Biochemist: The target is a UvrD-like helicase C-terminal domain-containing protein from Collinsella, and the binder is a nanobody.
Target sequence: MVYPEFSPTASLRAASNETHNGVWAIPESLAQRYCEFLDPVILRRSVATQTANASSICNFGKAKGRTYDHVLIYPVADMASWLQDASTDLKPQTRSKLYVAITRARFSAGFVVADNKINELPDTLSVWKP
Starting nanobody: EVQLVESGGGLVQAGDSLRLSCTASGRTSRIRDIAWFRQAPGKEREFVSVISRVFETTDYADSVRGRFSISADSAKNTVYLQMNSLKPEDTAVYYCAVAVKLRLRLAIRPEEYDHWGQGTQVTVSS

In silico complex, binder last:
């Protein structure tokens, strides 16, 4: 490890940033392993959302204007439906949160998906495997 | 699969307008982004315009910004490219393309597009 907790230098994950890119579905049962892999910033609706452990956990609204190497999104119900079917009409508030969440990522954005819904995802969304 | 058919090309004079249409069929619920590209003789295929369901936004190549306008009619699964103030430099085969993968940013590179139409010729005489 190059840095103590106050170092301003580049992320230690630079190499994995070059090899893990784009948008991914992350099975809920693998969310903690995913966080151990990348240490993404977790984005969620509120503190009531049960999430995996990560160095940084943030509500959707608080992430506005910031950029992170990797984010892990715990979707709200409308976002989850939209992941299954792109033609799903999203409320403007939900679409705004989705836009903010995805665009916070520099390299990858993961969406947590219930294990029993993974096989129902369109084949156009990559599923992460350890 | 998604299938795409372009129409509306033709021969016009500089300063004229044309409207291109791209109609999608098949598994259209999978479409994330729809774009127009063009290829002039002897040149590489270049980005023209994109409309995204994901971001509900549009974008344009600098060479057409202010002259071209992209829009969609969801009821008809059709995307339009309104081309105003046409120049001889706009002469090309225009291709419609569809991206079905969710991406972090608007897709503007040809390799990001999964399905392509056959193209429609636009010729602008001086």
Both the structures and the verdicts on binding here are computed from modelled complexes, not measured.

Biochemist: The first step is V54A, in the nanobody's second binding loop, CDR2, counting residues sequentially along the chain. Val54 sits against the target's Trp82. How would V54A change the binder's predicted engagement with the target?

Structural biologist: It strengthens predicted engagement, by a plain margin, so V54A becomes the running best. Ala54 still rests on the target's Trp82. Elsewhere, the binder's Arg105 gains contact with the target's Thr103, while Arg32 no longer packs against Trp82. Perhaps the smaller side chain eases the fit beside that bulky tryptophan.

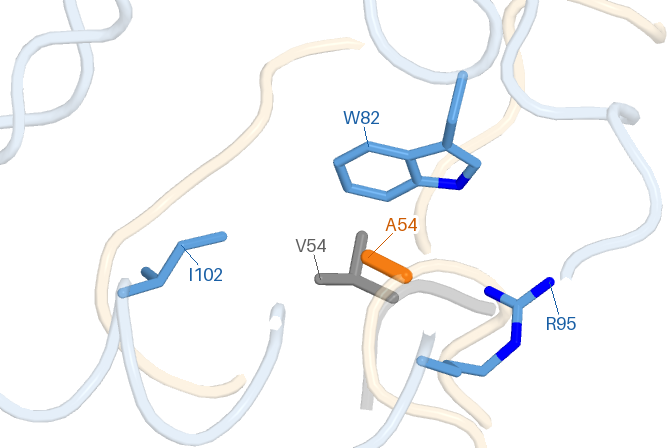
V54A in close-up, with the old side chain gray, the new one orange and the target's Trp82, Arg95 and Ile102 blue. Only one of the repeated predictions is pictured each time, with dashes for its possible hydrogen bonds; only those that persist from model to model count as bonds in the text.

Biochemist: On that background comes R103Y, in the long third loop, CDR3. Arg103 makes only faint contact with the target's Val23 and Ile102. Characterise the expected effect of R103Y on binding.

Structural biologist: Unfavourable: predicted binding suffers badly, and the V54A design stays the running best. The model can't place the variant with confidence, so there are no new contacts to interpret. Arg103 had so little contact to lose that the contacts don't explain the size of the drop.

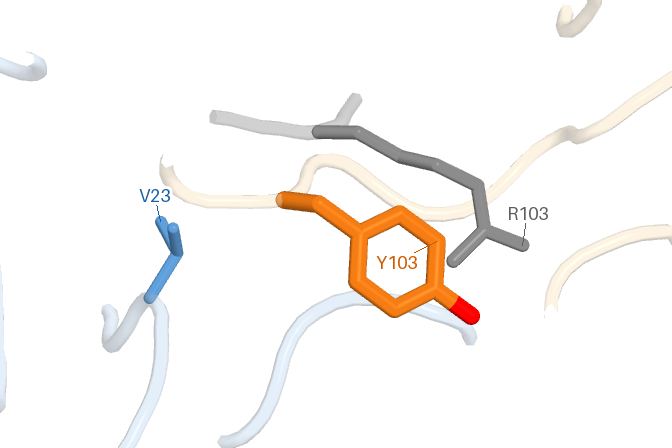
R103Y in close-up, with the target's Val23.

Biochemist: Back to the running best for R53W, in CDR2. Arg53 packs against the target's Ala86, and its backbone hydrogen-bonds to the target's Arg95. Does R53W weaken predicted binding?

Structural biologist: Yes, it does, by a large margin, so the mutation is dropped. No trustworthy placement emerges for Trp53. The change swaps a long, charged side chain for a broad aromatic one, and that bulk may not suit the space beside Ala86.

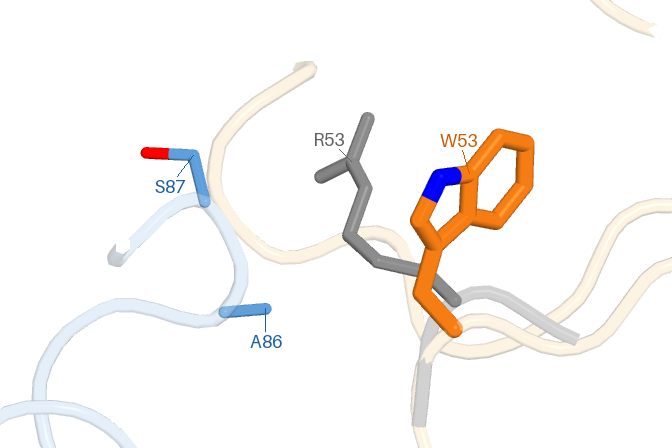
R53W laid onto the earlier design's pose, with the target's Ala86 and Ser87.

Biochemist: Next is L104F, in CDR3. Leu104 is surrounded by the target's Gly22, Ala105, Phe107, Ser108 and Ala109. Is the L104F variant worth pursuing for binding, going by the predictions?

Structural biologist: No, it is predicted to bind far worse, and the running best stands. The model loses its confident pose, leaving no replacement contacts to read. Leucine and phenylalanine are both hydrophobic, so size is the likelier problem: the larger ring may be too big for this site.

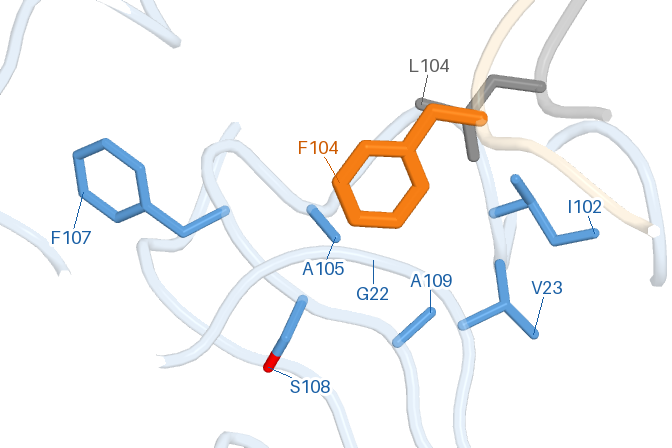
L104F in close-up, with the target's Gly22, Val23, Ile102, Ala105, Phe107, Ser108 and Ala109.

Biochemist: Now R32W, in the first loop, CDR1. In the running best, the Arg32 side chain hydrogen-bonds to the backbone of the target's Trp82 and Leu83 and packs against Ala86. Would you please tell me where the R32W variant stands relative to the running best in terms of predicted binding?

Structural biologist: Far behind the reference, so Arg32 is kept. Trp32 does pack against the target's Trp82, but the hydrogen bonds are gone. The binder also loses Arg30's salt bridge with the target's Asp123 and Arg105's contact with Thr103. One aromatic contact probably can't make up for that lost polar bonding.

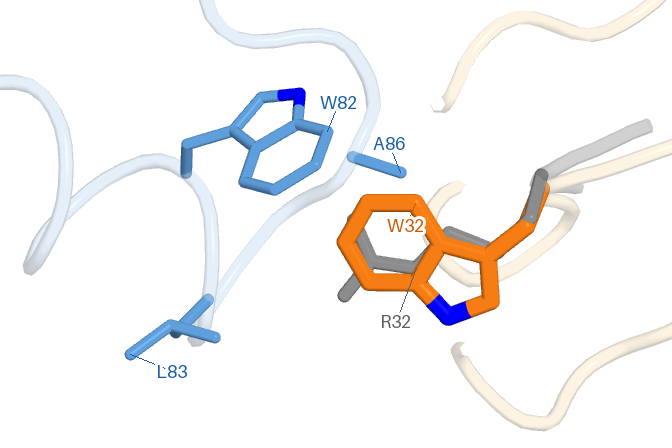
R32W in close-up, with the target's Trp82, Leu83 and Ala86.

Biochemist: The next step pairs R32E with K101L. Arg32 has the contacts just described, while Lys101, in CDR3, only grazes the target's Thr124. Does the double mutant bind the target less well than the running best, as modelled?

Structural biologist: Yes, much less well, and neither mutation is carried forward. Neither new residue has a reliable modelled position. R32E reverses the charge where Arg32 was bonding, which may contribute, but the pair was tried together, so the blame can't be divided.

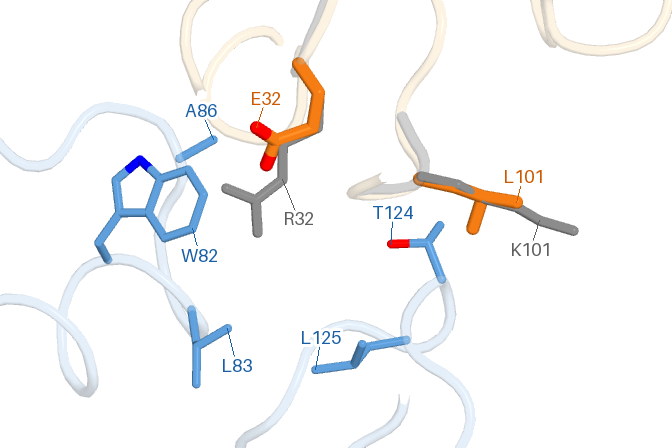
R32E and K101L laid onto the earlier design's pose, with the target's Trp82, Leu83, Ala86, Thr124 and Leu125.

Biochemist: Position 101 comes up again, this time as K101R alone. Lys101 still has only that slight touch on the target's Thr124. How would K101R change the predicted engagement?

Structural biologist: It strengthens predicted engagement by a large margin and becomes the running best, alongside V54A. Arg101 now packs against Thr124. In CDR2, Phe55 gains the target's Trp82 and Leu98, and Thr57 gains Tyr99. There are losses too: Glu56 gives up its salt bridge and packing with the target's Arg95, and Leu102 leaves Ile102. Charge is unchanged, so arginine's larger side chain may matter, perhaps through the wider shift in contacts.

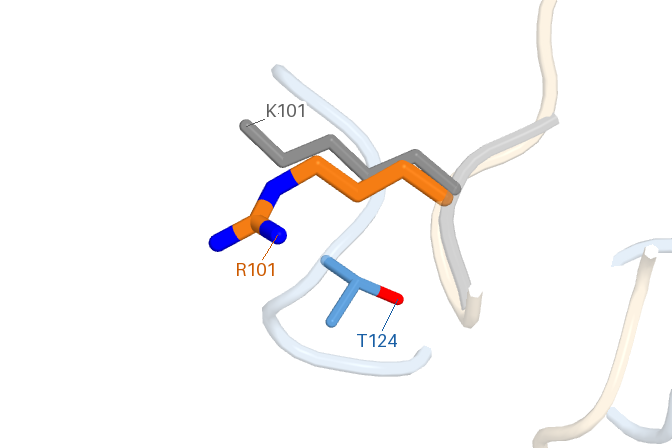
K101R in close-up, with the target's Thr124.

Biochemist: On the new running best, V100S is combined with L104F. Val100's backbone hydrogen-bonds to the target's Thr124, and its side chain packs there. Leu104 sits among Gly22, Val23, Ala105, Phe107, Ser108 and Ala109. Characterise the predicted effect on binding.

Structural biologist: Unfavourable: predicted binding falls sharply, and both mutations are dropped. Ser100 keeps the backbone bond but not the packing. Phe104 contacts the target's Gly22, Ile102, Ala105, Arg106 and Phe107, but loses Val23, Ser108 and Ala109. Arg101 gains a hydrogen bond to Thr124's backbone, while Arg105 loses its bond to Ala105's. L104F also failed alone, on an earlier background, so the larger ring is a plausible contributor; V100S's share is unknown.

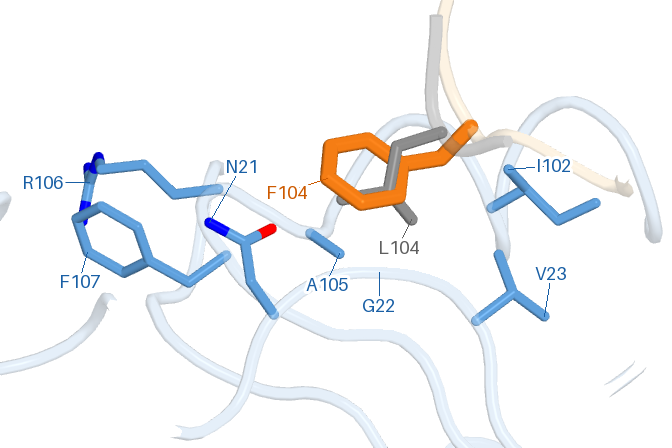
L104F, from the variant that also carries V100S, with the target's Asn21, Gly22, Val23, Ile102, Ala105, Arg106 and Phe107.

Biochemist: Another pair follows: L104I with R105P. Leu104 has the same surroundings as before, and the Arg105 side chain hydrogen-bonds to the backbone of the target's Ala105. Does this pair weaken predicted binding?

Structural biologist: Yes, and heavily, so the running best is unchanged. The model gives no dependable position for either residue. Proline can't supply arginine's side-chain hydrogen bond, which may be part of the reason. Whether isoleucine would be tolerated alone remains open.

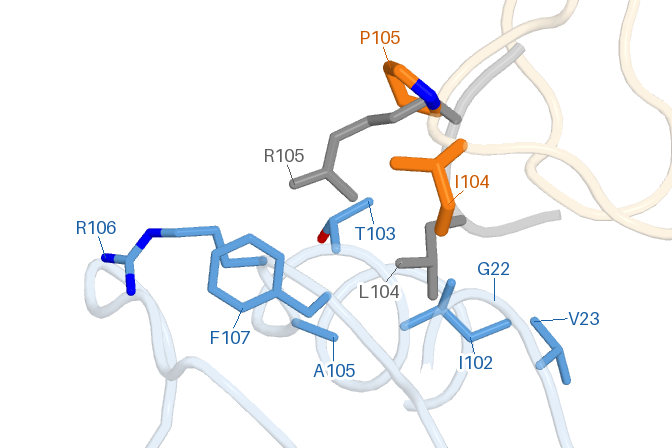
L104I and R105P laid onto the earlier design's pose, with the target's Gly22, Val23, Ile102, Thr103, Ala105, Arg106 and Phe107.

Biochemist: Next, D33Y in CDR1 is joined by V100L in CDR3. Asp33 has no steady contact with the target; Val100 bonds through its backbone to Thr124 and packs against it. Is this variant worth pursuing for binding, on the predictions?

Structural biologist: Yes, it is predicted to bind better, by a plain margin, and both mutations join the running best. Tyr33 still makes no steady target contact, and Leu100 keeps both of Val100's interactions. Arg101 now hydrogen-bonds to Thr124's backbone and to Ser126, while Phe55 loses Trp82. Leucine's extra bulk may help against Thr124, but the two mutations' effects can't be separated.

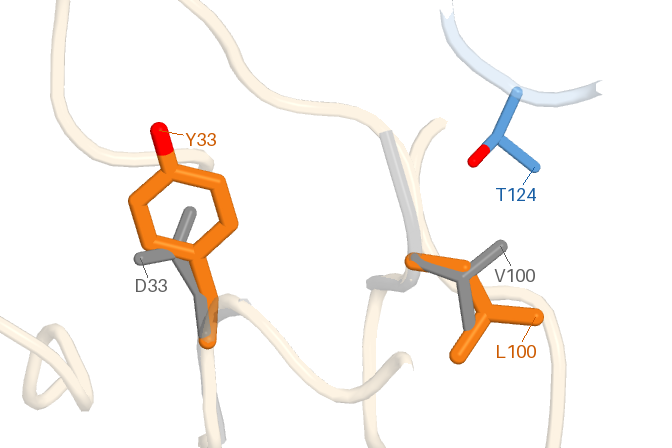
V100L and D33Y in close-up, with the target's Thr124.

Biochemist: Position 54 returns with A54D. Ala54 packs against the target's Trp82, and its backbone hydrogen-bonds to Arg95. Where does A54D stand relative to the running best in predicted binding?

Structural biologist: Behind the reference, plainly, so Ala54 stays. Asp54 keeps both contacts and even adds a hydrogen bond to Trp82. However, Arg32 loses its bonds to the backbone of Trp82 and Leu83, and Arg53 loses its packing on Ser87. The likely reason is that one new bond doesn't repay those losses.

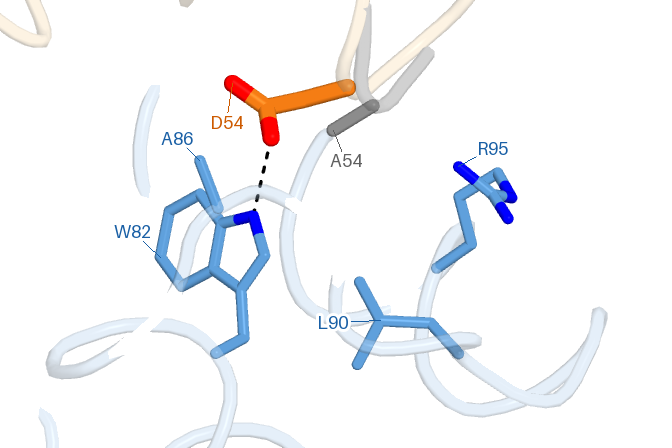
A54D in close-up, with the target's Trp82, Ala86, Leu90 and Arg95.

Biochemist: Then I34L, in CDR1. Ile34 has no steady contact with the target. Does the I34L variant bind less well than the running best, as predicted?

Structural biologist: No, just as well, but with no gain the running best is kept. Leu34 doesn't contact the target steadily either. Swapping one hydrophobic residue for another of the same size, away from the interface, would be expected to matter little.

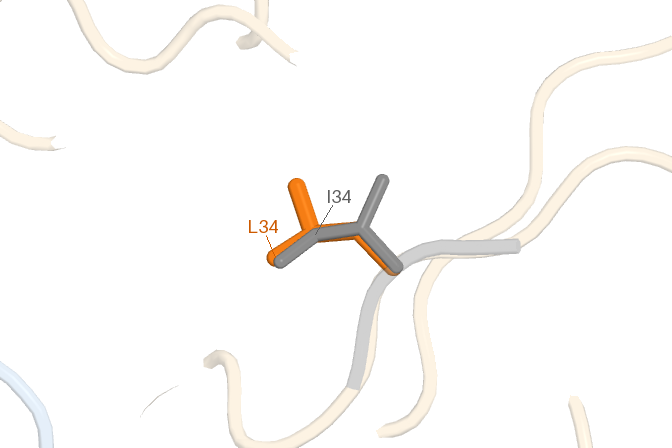
I34L in close-up, with no target residue near enough to be drawn.

Biochemist: R109G is next, towards the end of CDR3. Arg109 has no steady target contact. How would R109G change predicted engagement?

Structural biologist: It leaves predicted engagement essentially unchanged, and the mutation isn't carried forward. Gly109 makes no steady contact either, so removing this charged side chain probably costs the interface nothing direct.

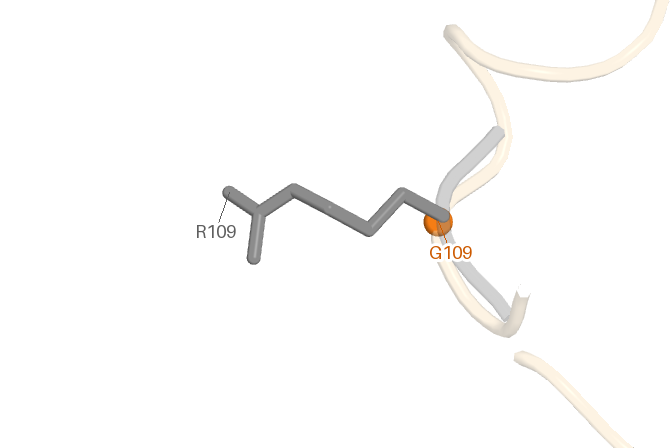
R109G in close-up, with no target residue near enough to be drawn.

Biochemist: Now R101Q. Arg101 packs against the target's Thr124 and hydrogen-bonds to its backbone and to Ser126. Characterise the expected effect on binding.

Structural biologist: Neutral: predicted binding is about the same, and Arg101 stays. Gln101 only skims Thr124, and both hydrogen bonds disappear. The contacts alone would suggest a loss, so they don't explain this result. Arg101's own bonds may count for less than they appear to.

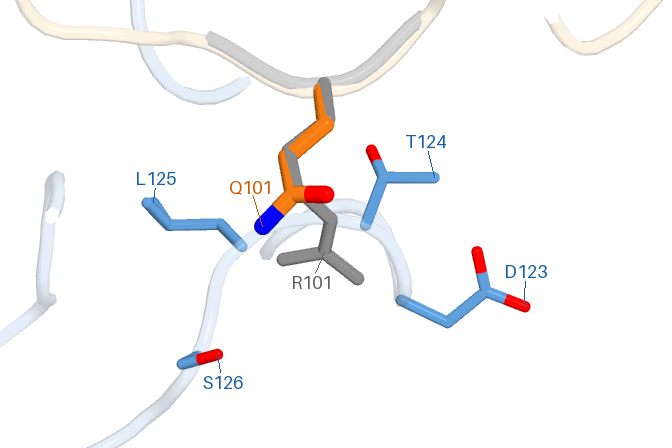
R101Q in close-up, with the target's Asp123, Thr124, Leu125 and Ser126.

Biochemist: R103Y is tried again, now together with R109G. Arg103 is still only lightly in contact with the target's Val23 and Ile102, and Arg109 with nothing steady. Does this pair weaken predicted binding?

Structural biologist: No, binding looks about the same, and the running best is retained. Tyr103 has the same light touch as Arg103, and Gly109 remains without steady contact. Arg101 loses its bond to Ser126. R103Y fared far worse alone on an earlier background, so its effect seems to depend on the rest of the design, though the contacts don't show why.

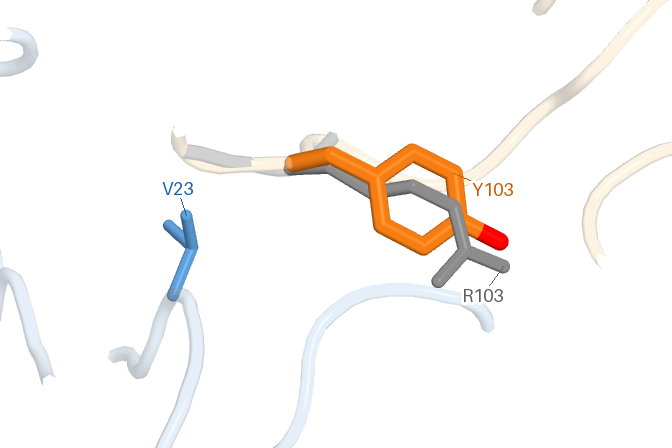
R103Y, from the variant that also carries R109G, with the target's Val23.

Biochemist: And S29Y, in CDR1? Ser29 shares a backbone-to-backbone hydrogen bond with the target's Ala86. Is it worth pursuing for binding, by prediction?

Structural biologist: Not for binding; the prediction is about level, so Ser29 remains. Tyr29 keeps the backbone bond, as a side-chain change can, and adds packing against Asp85. That extra contact seems to bring little.

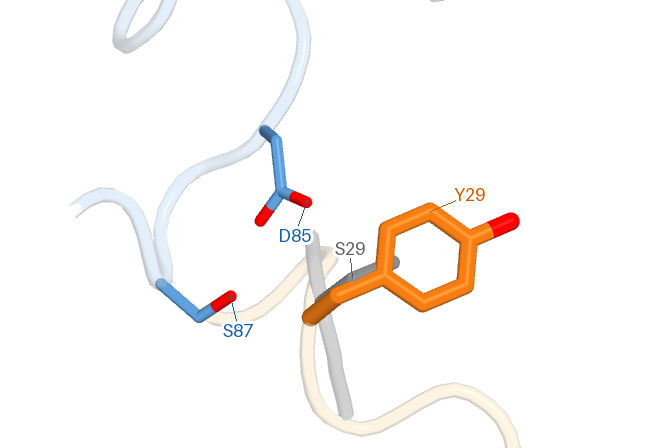
S29Y in close-up, with the target's Asp85 and Ser87.

Biochemist: Which design finishes ahead?

Structural biologist: The one carrying D33Y, V54A, V100L and K101R, predicted to be far better than the starting nanobody.
Final design: EVQLVESGGGLVQAGDSLRLSCTASGRTSRIRYIAWFRQAPGKEREFVSVISRAFETTDYADSVRGRFSISADSAKNTVYLQMNSLKPEDTAVYYCAVALRLRLRLAIRPEEYDHWGQGTQVTVSS

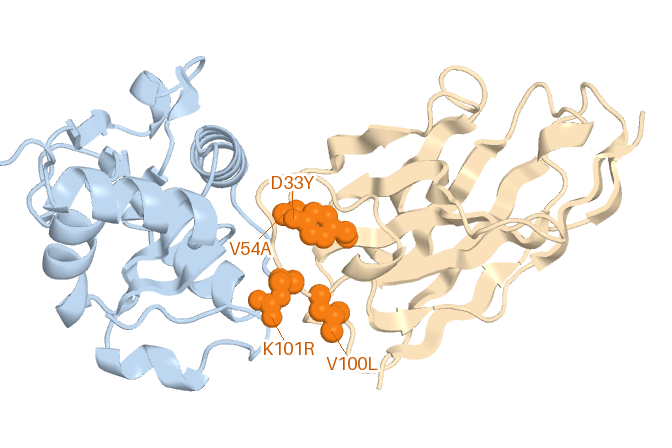
The whole final complex, with the target pale blue, the binder pale orange and the side chains that differ from the start shown as orange spheres.

Biochemist: So what does this target want from a binder?

Structural biologist: The predictions favor a hydrophobic side chain at 104, set among the target's Gly22, Val23, Ala105, Phe107, Ser108 and Ala109. Leucine is the best found; phenylalanine looks too large, and isoleucine was tested only alongside R105P. They also favor arginine at 32, bonding to the backbone of Trp82 and Leu83, and at 53, beside Ala86 and Ser87. Tryptophan is costly at either position.

At 54, against Trp82, a small, uncharged alanine is preferred to valine or aspartate. Near Thr124, leucine at 100 arrived in a favorable pair, and arginine at 101 beat lysine, though glutamine later matched it. Arg105's bond to Ala105 looks worth keeping, but its loss was never tested alone. Positions 34 and 109 offer little leverage, and 103 depends on its background. Above all, avoid forcing bulk into the space around 104 or giving up the arginine contacts at 32 for a single new one.